Designing a minibinder for lipoprotein LpqN

The target is the mycobacterial lipoprotein LpqN.

Target sequence: MPGSPTLTVGVPEGFSEATSHGEGVRLTGPAGMTAEITLTPTSRDARDDFERYSDDRVKKYPINSVSVLPGDLCGYSGQKLMGMVAEQPGKATDYADRIVHLWTNSGDFLAVVRLEAPGETPGFDEARSAMLADFGVTMPG

Starting binder sequence: DIEYKKFKFRVEGKRNGEVVFEHIVGRVLEADADISGIVAQAVADAKVLAVEQEADMLVLTIMVQGDPDTIIIIQLPQ

Backbone model:
Amino acid sequence: MPGSPTLTVGVPEGFSEATSHGEGVRLTGPAGMTAEITLTPTSRDARDDFERYSDDRVKKYPINSVSVLPGDLCGYSGQKLMGMVAEQPGKATDYADRIVHLWTNSGDFLAVVRLEAPGETPGFDEARSAMLADFGVTMPG
Amino acid sequence: DIEYKKFKFRVEGKRNGEVVFEHIVGRVLEADADISGIVAQAVADAKVLAVEQEADMLVLTIMVQGDPDTIIIIQLPQ
């Protein structure tokens, strides 16, 4: 299989690599924050990928919100997502995602930088700003 | 006697006719729930985004499982 794009993502203060896996890297941060950076092949176009992604974020929770903001990167379609999900009041998870659909001559990929924390976690706003920031993309070949 | 429905409150922010953001709130509520507070909060939160994204209009769509949608248009001050 031809090579995939490479992502260069800045690690926010206080986060460190916890594990790596075939699709990406998981980070842990202060106060129970977690982040994940993934790059996965996709056969869907950007609109379909983004709709499925935001639906999957919220569909299992009776209490939820999502804000969808512009997030194009280097001419590739993208979105910034942020919001909350909860199964019951008082047990919310805050989240933020930067998602970018990359097309290449050998296939398409969905790049995701995601952040999660329990509701009202100190430092989440700063981590969210860092995680939603532009990241580097290096195309194969 | 108690029936629950899925509610979705979607606020699209527009600038010169183009959507520049969405804010969507989801709830599972009793079918006859008073939604006025949730709507007010969804609009208030969307107005914050509208300042950031320079939207001139908000389009609120209230989607209730099994019911027709309700659409409300809010012009924003320049």

Nothing here was measured: all structures and effects on binding are computed predictions.

1. Is the binder mutant Val25Gly predicted to improve on the starting design, our first baseline? Result: No, it is a large step backward. Val25, in the binder's second strand, only grazes the target's Asn64 and Ser65, yet with glycine the binder cannot be placed reliably. Its neighbours Ile24 and Gly26 pair with a target strand through backbone hydrogen bonds. Valine favors strand geometry, so a flexible glycine may loosen that pairing.

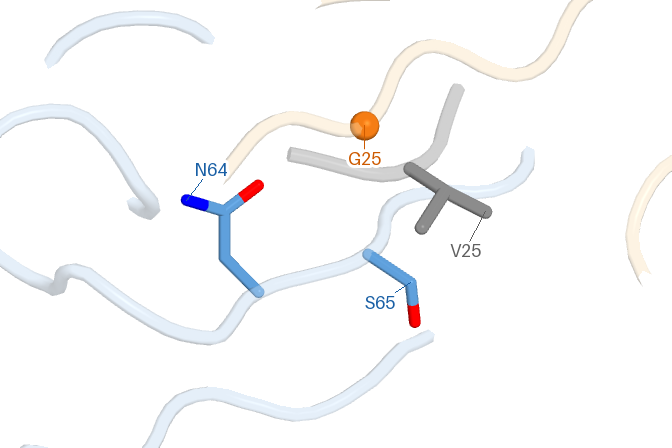
Val25Gly overlaid on the baseline pose, with the old side chain in gray, the new residue in orange and the target's Asn64 and Ser65 in blue. The close-ups each come from a single predicted structure, whose polar contacts are dashed; a bond that most other predictions lack is treated as absent in the text.

2. Would Gly26Leu alter the binder's predicted hold on the target? Result: Yes, it becomes far weaker. Gly26 uses its backbone to make two hydrogen bonds with the target's Asn64, one of them backbone to backbone. The mutant has no dependable binding pose. A plausible reason is that the lack of a side chain lets the two strands approach closely here.

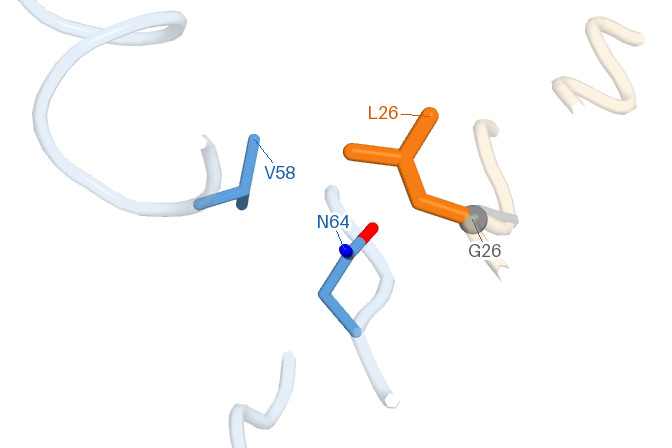
Gly26Leu overlaid on the baseline pose, beside the target's Val58 and Asn64.

3. Do Glu22Tyr, Arg27Glu and Val28Leu together damage predicted binding? Result: They do, severely. All three lie in the second strand. Glu22 and Val28 pair with the backbones of the target's Val68 and Pro62, while Arg27 rests against Ile63 and hydrogen-bonds to the backbone of Asn64. No clear pose emerges for the mutant. Glutamate cannot donate a hydrogen bond as arginine does, which makes it a suspect, but the three effects cannot be separated.

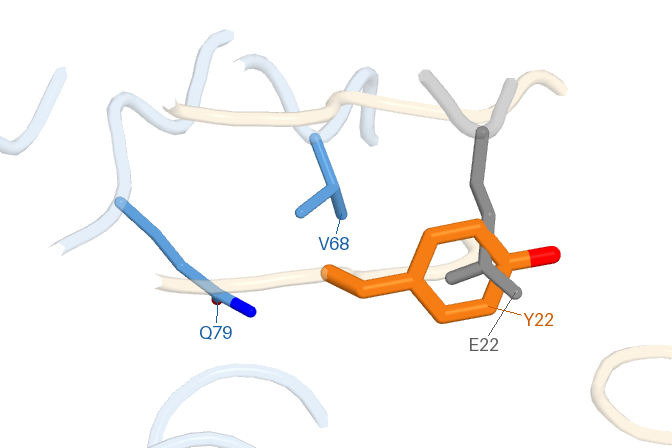
Glu22Tyr overlaid on the baseline pose, near the target's Val68 and Gln79.

4. Is the mutant with Ile24Arg, Val51Glu and Gln75Pro expected to bind more strongly or more weakly than the baseline? Result: More strongly. Ile24 lies against the target's Val66 and pairs with its backbone. Arginine keeps both contacts and also reaches a target helix, making a hydrogen bond to Ser54 and a salt bridge with Asp55. Its long stem and charged tip suit a nonpolar patch next to an acid. Binder positions 51, in the helix, and 75, in the fourth strand, make no lasting target contact before or after. Arg24 is therefore the likeliest contributor, though it is not tested alone. All three changes enter the new baseline.

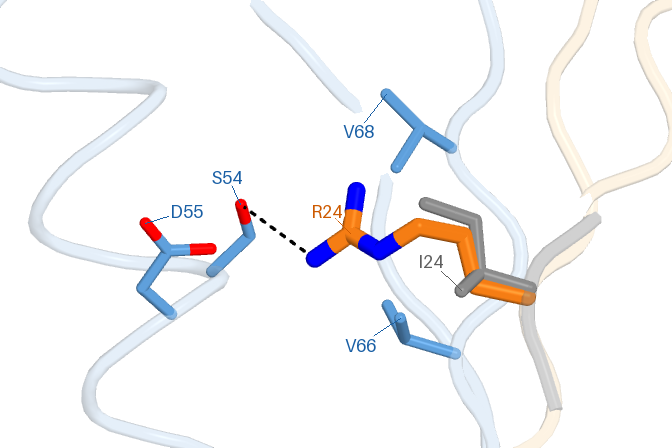
Ile24Arg with the target's Ser54, Asp55, Val66 and Val68.

5. Does Pro77Asn reduce the binder's predicted affinity? Result: No, affinity seems steady. Position 77 is in a loop at the binder's C-terminal end, where neither residue keeps contact with the target. The rigid proline appears dispensable, but replacing it gains nothing, so the baseline stays.

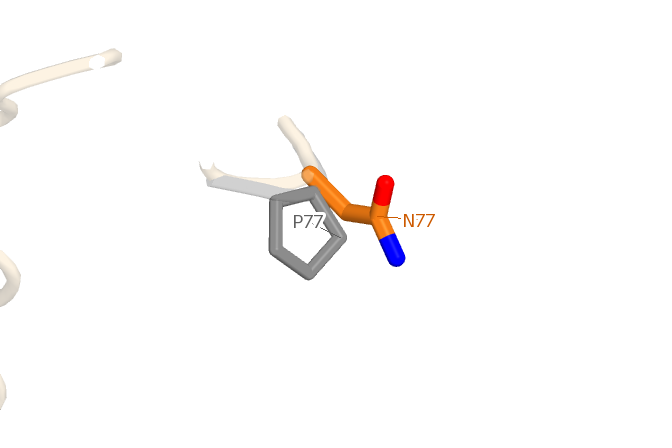
Pro77Asn, with no target residue close enough to be drawn.

6. Going by the predictions, should Arg24Leu, Val25Ile and Leu49Met be adopted? Result: No, they seem to undermine binding badly. Leucine at 24 cannot make arginine's polar bonds to the target's Ser54 and Asp55. The other changes enlarge Val25, which skims Asn64 and Ser65, and replace the helix residue Leu49, which in this baseline leans on the target's Leu69. The mutant's position on the target is uncertain. Losing the salt bridge may not be the whole explanation, since the starting design docks without it.

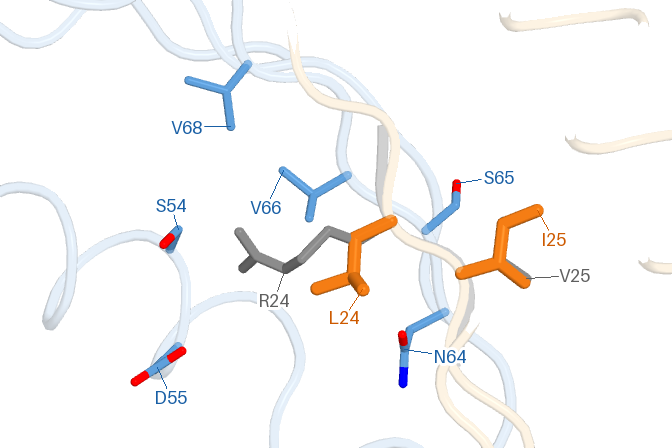
Arg24Leu and Val25Ile with the target's Ser54, Asp55, Asn64, Ser65, Val66 and Val68.

7. With Arg24 now in place, is Gly26Leu predicted to be an improvement on the baseline? Result: No, it is a major setback. Gly26 still makes its two hydrogen bonds to the target's Asn64 in the baseline, and leucine again leaves no trustworthy pose. The same outcome in two backgrounds strengthens the inference that added bulk is unwelcome here.

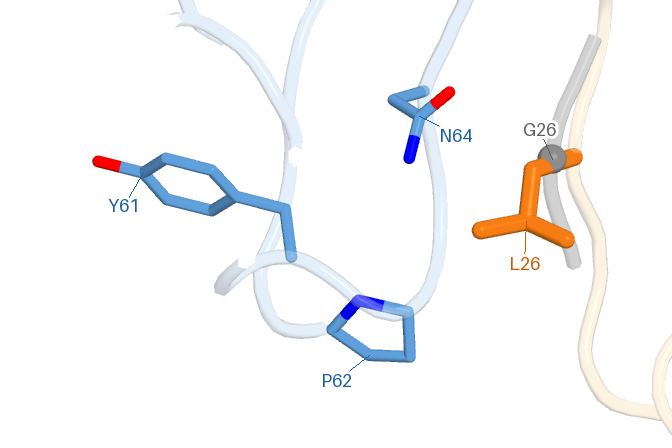
Gly26Leu near the target's Tyr61, Pro62 and Asn64.

8. Would Val28Phe make any difference to modelled binding? Result: No, essentially none. Both residues pair with the backbone of the target's Pro62 and sit against that loop residue. This end of the binder strand apparently has room for an aromatic ring but offers it no extra partner. Val28 stays.

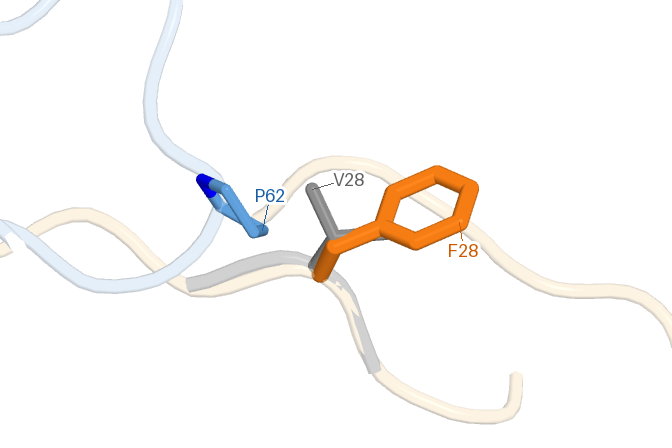
Val28Phe beside the target's Pro62.

9. Does His23Phe harm computed binding to the target? Result: It does, and binding suffers greatly. His23, in the middle of the pairing strand, hydrogen-bonds to the target's Ser67. Phenylalanine keeps a flat ring but lacks the nitrogen atoms needed for that bond, and the mutant finds no convincing pose. As this is a lone change, it suggests that a polar partner for Ser67 matters, although the larger ring could also fit poorly.

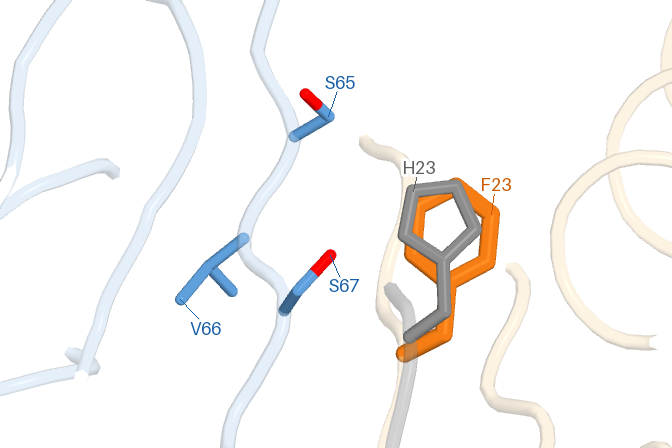
His23Phe with the target's Ser65, Val66 and Ser67.

10. Is the Arg27Leu mutant predicted to be a stronger or weaker binder than the baseline? Result: Weaker. Leucine preserves the packing against the target's Ile63 but gives up the hydrogen bond to the backbone of Asn64. Elsewhere, Arg24 loses its bond to Ser54, while the binder's Gln53 gains a contact with the target's Pro70. Nonpolar packing thus appears to be only part of what Arg27 supplies, and the arginine is retained.

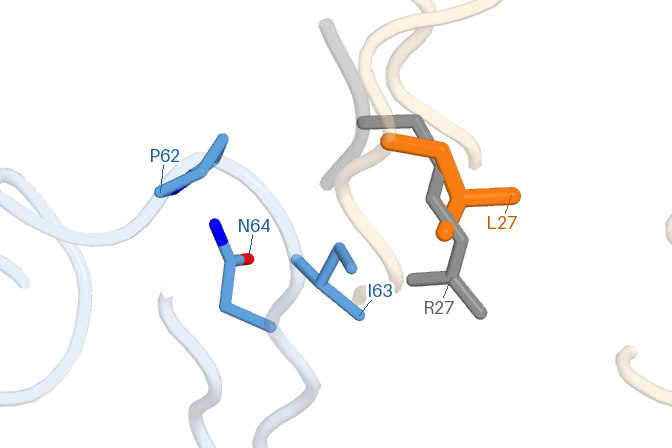
Arg27Leu with the target's Pro62, Ile63 and Asn64.

11. Do Phe21Gly, Arg24Leu and Arg27Asn lower the expected affinity? Result: Yes, it seems to fall sharply. Glycine removes the ring that lies on the target's Leu69, leucine removes the charge facing Asp55, and asparagine is probably too short to serve both Ile63 and Asn64 as Arg27 does. No reliable pose remains. With three contact points altered along one strand, none can be singled out.

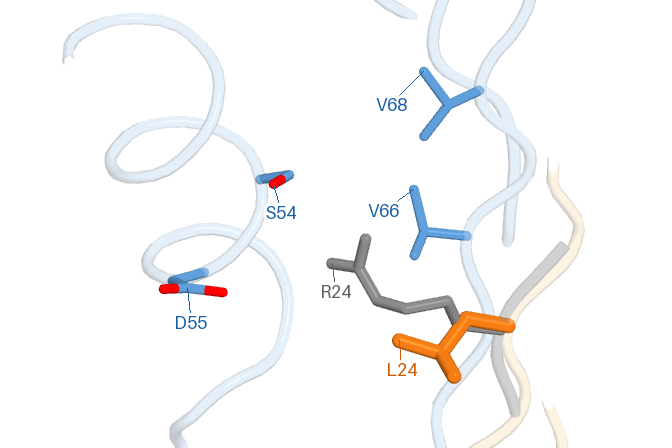
Arg24Leu with the target's Ser54, Asp55, Val66 and Val68.

12. Do the predictions support taking Glu22Arg, Arg24Val and Gly26Asn forward? Result: No, binding looks much poorer. The mutant still docks, and all three positions keep their backbone pairing. Arg22 adds packing on the target's Val68, and Asn26 both touches and hydrogen-bonds to Asn64. However, Val24 holds only Val66, giving up Ser54 and Asp55. Although Gln53 picks up Pro70, Phe21 leaves Leu69 and Val28 loses its backbone bond to Pro62. The binder strand seems to loosen at both ends, and the new contacts do not compensate.

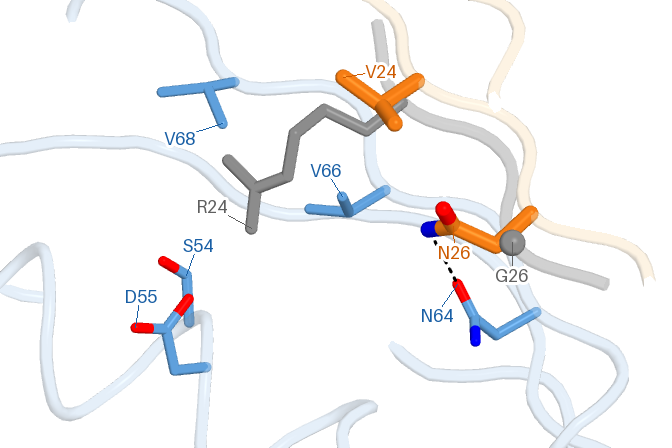
Arg24Val and Gly26Asn with the target's Ser54, Asp55, Asn64, Val66 and Val68.

13. Is the combination of Val20Asn, Gly26Tyr and Arg27Leu a predicted improvement on the baseline? Result: No, it falls far behind. Position 20 brushes the target's Pro70 either way. Tyr26 lies against Pro62 and Asn64 and keeps the backbone pairing, but Gly26's second hydrogen bond is gone. Val25 settles onto Ser65. As in mutant 10, Leu27 touches only Ile63, and Arg24 lets go of Ser54. The drop is larger than with Arg27Leu alone, so the other changes probably add a cost. Tyr26 is the likelier source: a large side chain can be accommodated here, but apparently at a price.

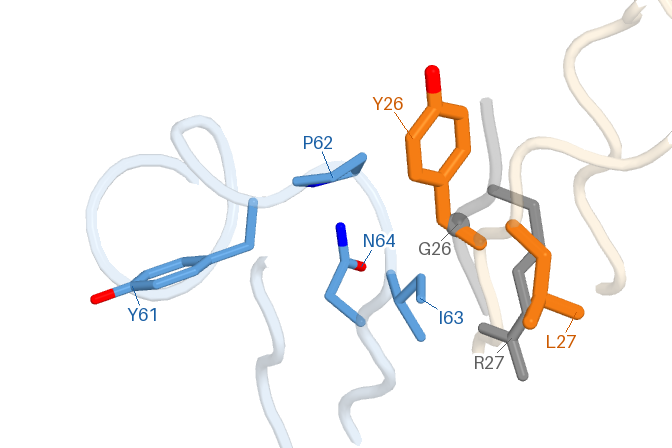
Gly26Tyr and Arg27Leu with the target's Tyr61, Pro62, Ile63 and Asn64.

14. Would Val20Asp, Phe21Met and Glu22Val shift the predicted strength of binding? Result: No, it stays about the same. Asp20 only skirts the target's Leu69 and Pro70, Met21 takes over the packing on Leu69, and Val22 keeps the backbone bond to Val68. Gln53 also reaches Pro70. This suggests that position 21 can use another sizeable nonpolar residue and that position 22 contributes mainly its backbone. The baseline is unchanged.

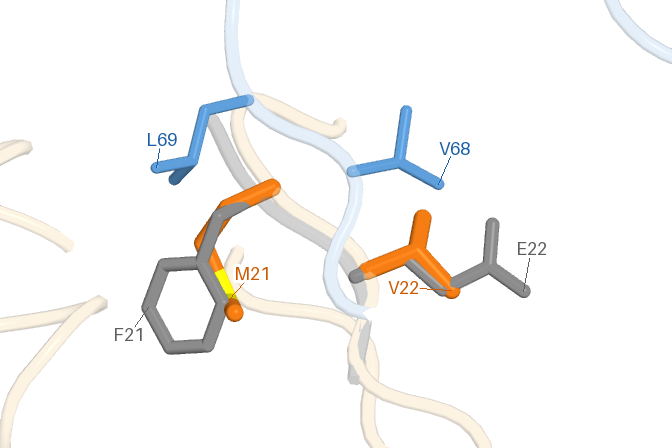
Glu22Val and Phe21Met with the target's Val68 and Leu69.

15. Does Val20Leu damage modelled binding? Result: It does not; binding is stable. Like valine, leucine makes only a glancing contact with the target's Pro70. Position 20 sits at the margin of the interface, where an extra carbon seems to count for little, and valine stays.

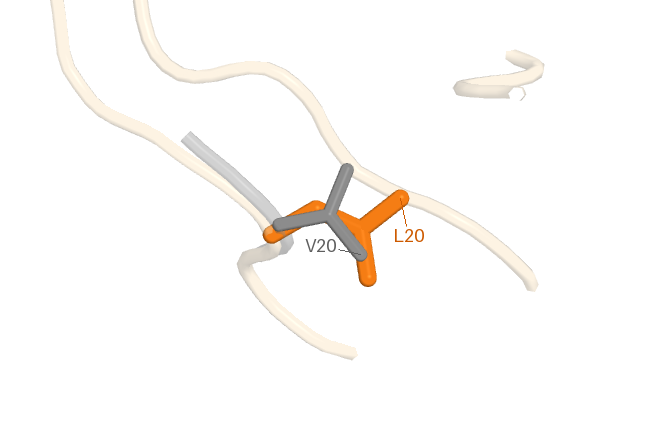
Val20Leu, with no target residue close enough to be drawn.

16. Is the Met57Glu mutant expected to bind more strongly or more weakly than the baseline? Result: Much more strongly. Position 57 is in the binder's third strand, and neither methionine nor glutamate makes a persistent contact with the target, so the contacts do not explain the gain. An effect on the binder's own fold or charge is possible but unproven. The change is kept.

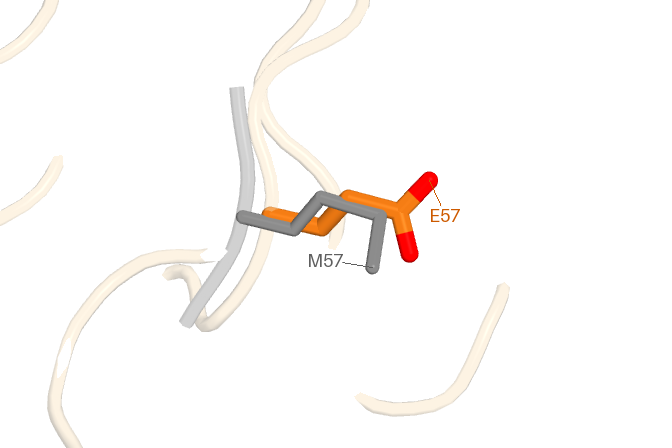
Met57Glu, with no target residue close enough to be drawn.

The best design overall is mutant 16, which carries Ile24Arg, Val51Glu, Met57Glu and Gln75Pro. It is predicted to bind far better than the starting design, and its interface is modelled with confidence.

Final binder sequence: DIEYKKFKFRVEGKRNGEVVFEHRVGRVLEADADISGIVAQAVADAKVLAEEQEADELVLTIMVQGDPDTIIIIPLPQ

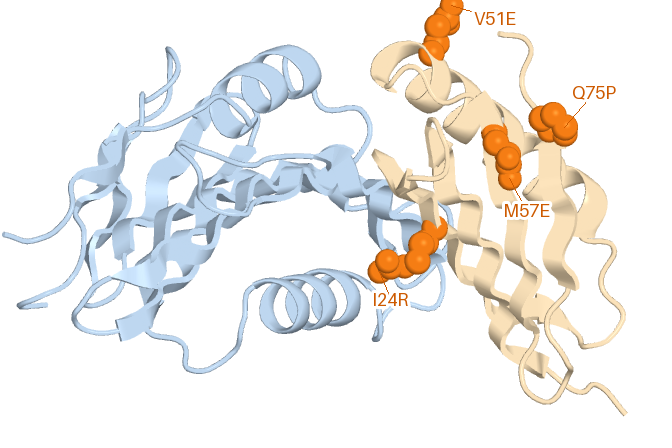
The final complex, with the target in pale blue, the binder in pale orange and the side chains that differ from the start as orange spheres.

For this target, the predictions favor a binder strand that runs alongside LpqN from Pro62 to Leu69, with backbone hydrogen bonds from binder positions 22, 24, 26 and 28 to the target's Val68, Val66, Asn64 and Pro62. Along that strand, they favor histidine at 23 to bond with Ser67, arginine at 24 to cover Val66 and reach Ser54 and Asp55, glycine at 26, and arginine at 27 to engage Ile63 and Asn64. A sizeable nonpolar residue at 21 covers Leu69, joined by Leu49 and Gln53 from the binder's helix, with Gln53 also touching Pro70. Away from the interface, glutamate is preferred to methionine at 57, while positions 20, 22, 28 and 77 each tolerate some substitution.

The predictions argue against glycine at 25, bulk at 26, and purely nonpolar replacements for His23 or Arg27. Giving up Arg24 also looks costly, though that is seen only alongside other changes. In these models, extra packing does not make up for lost hydrogen bonds along the paired strands.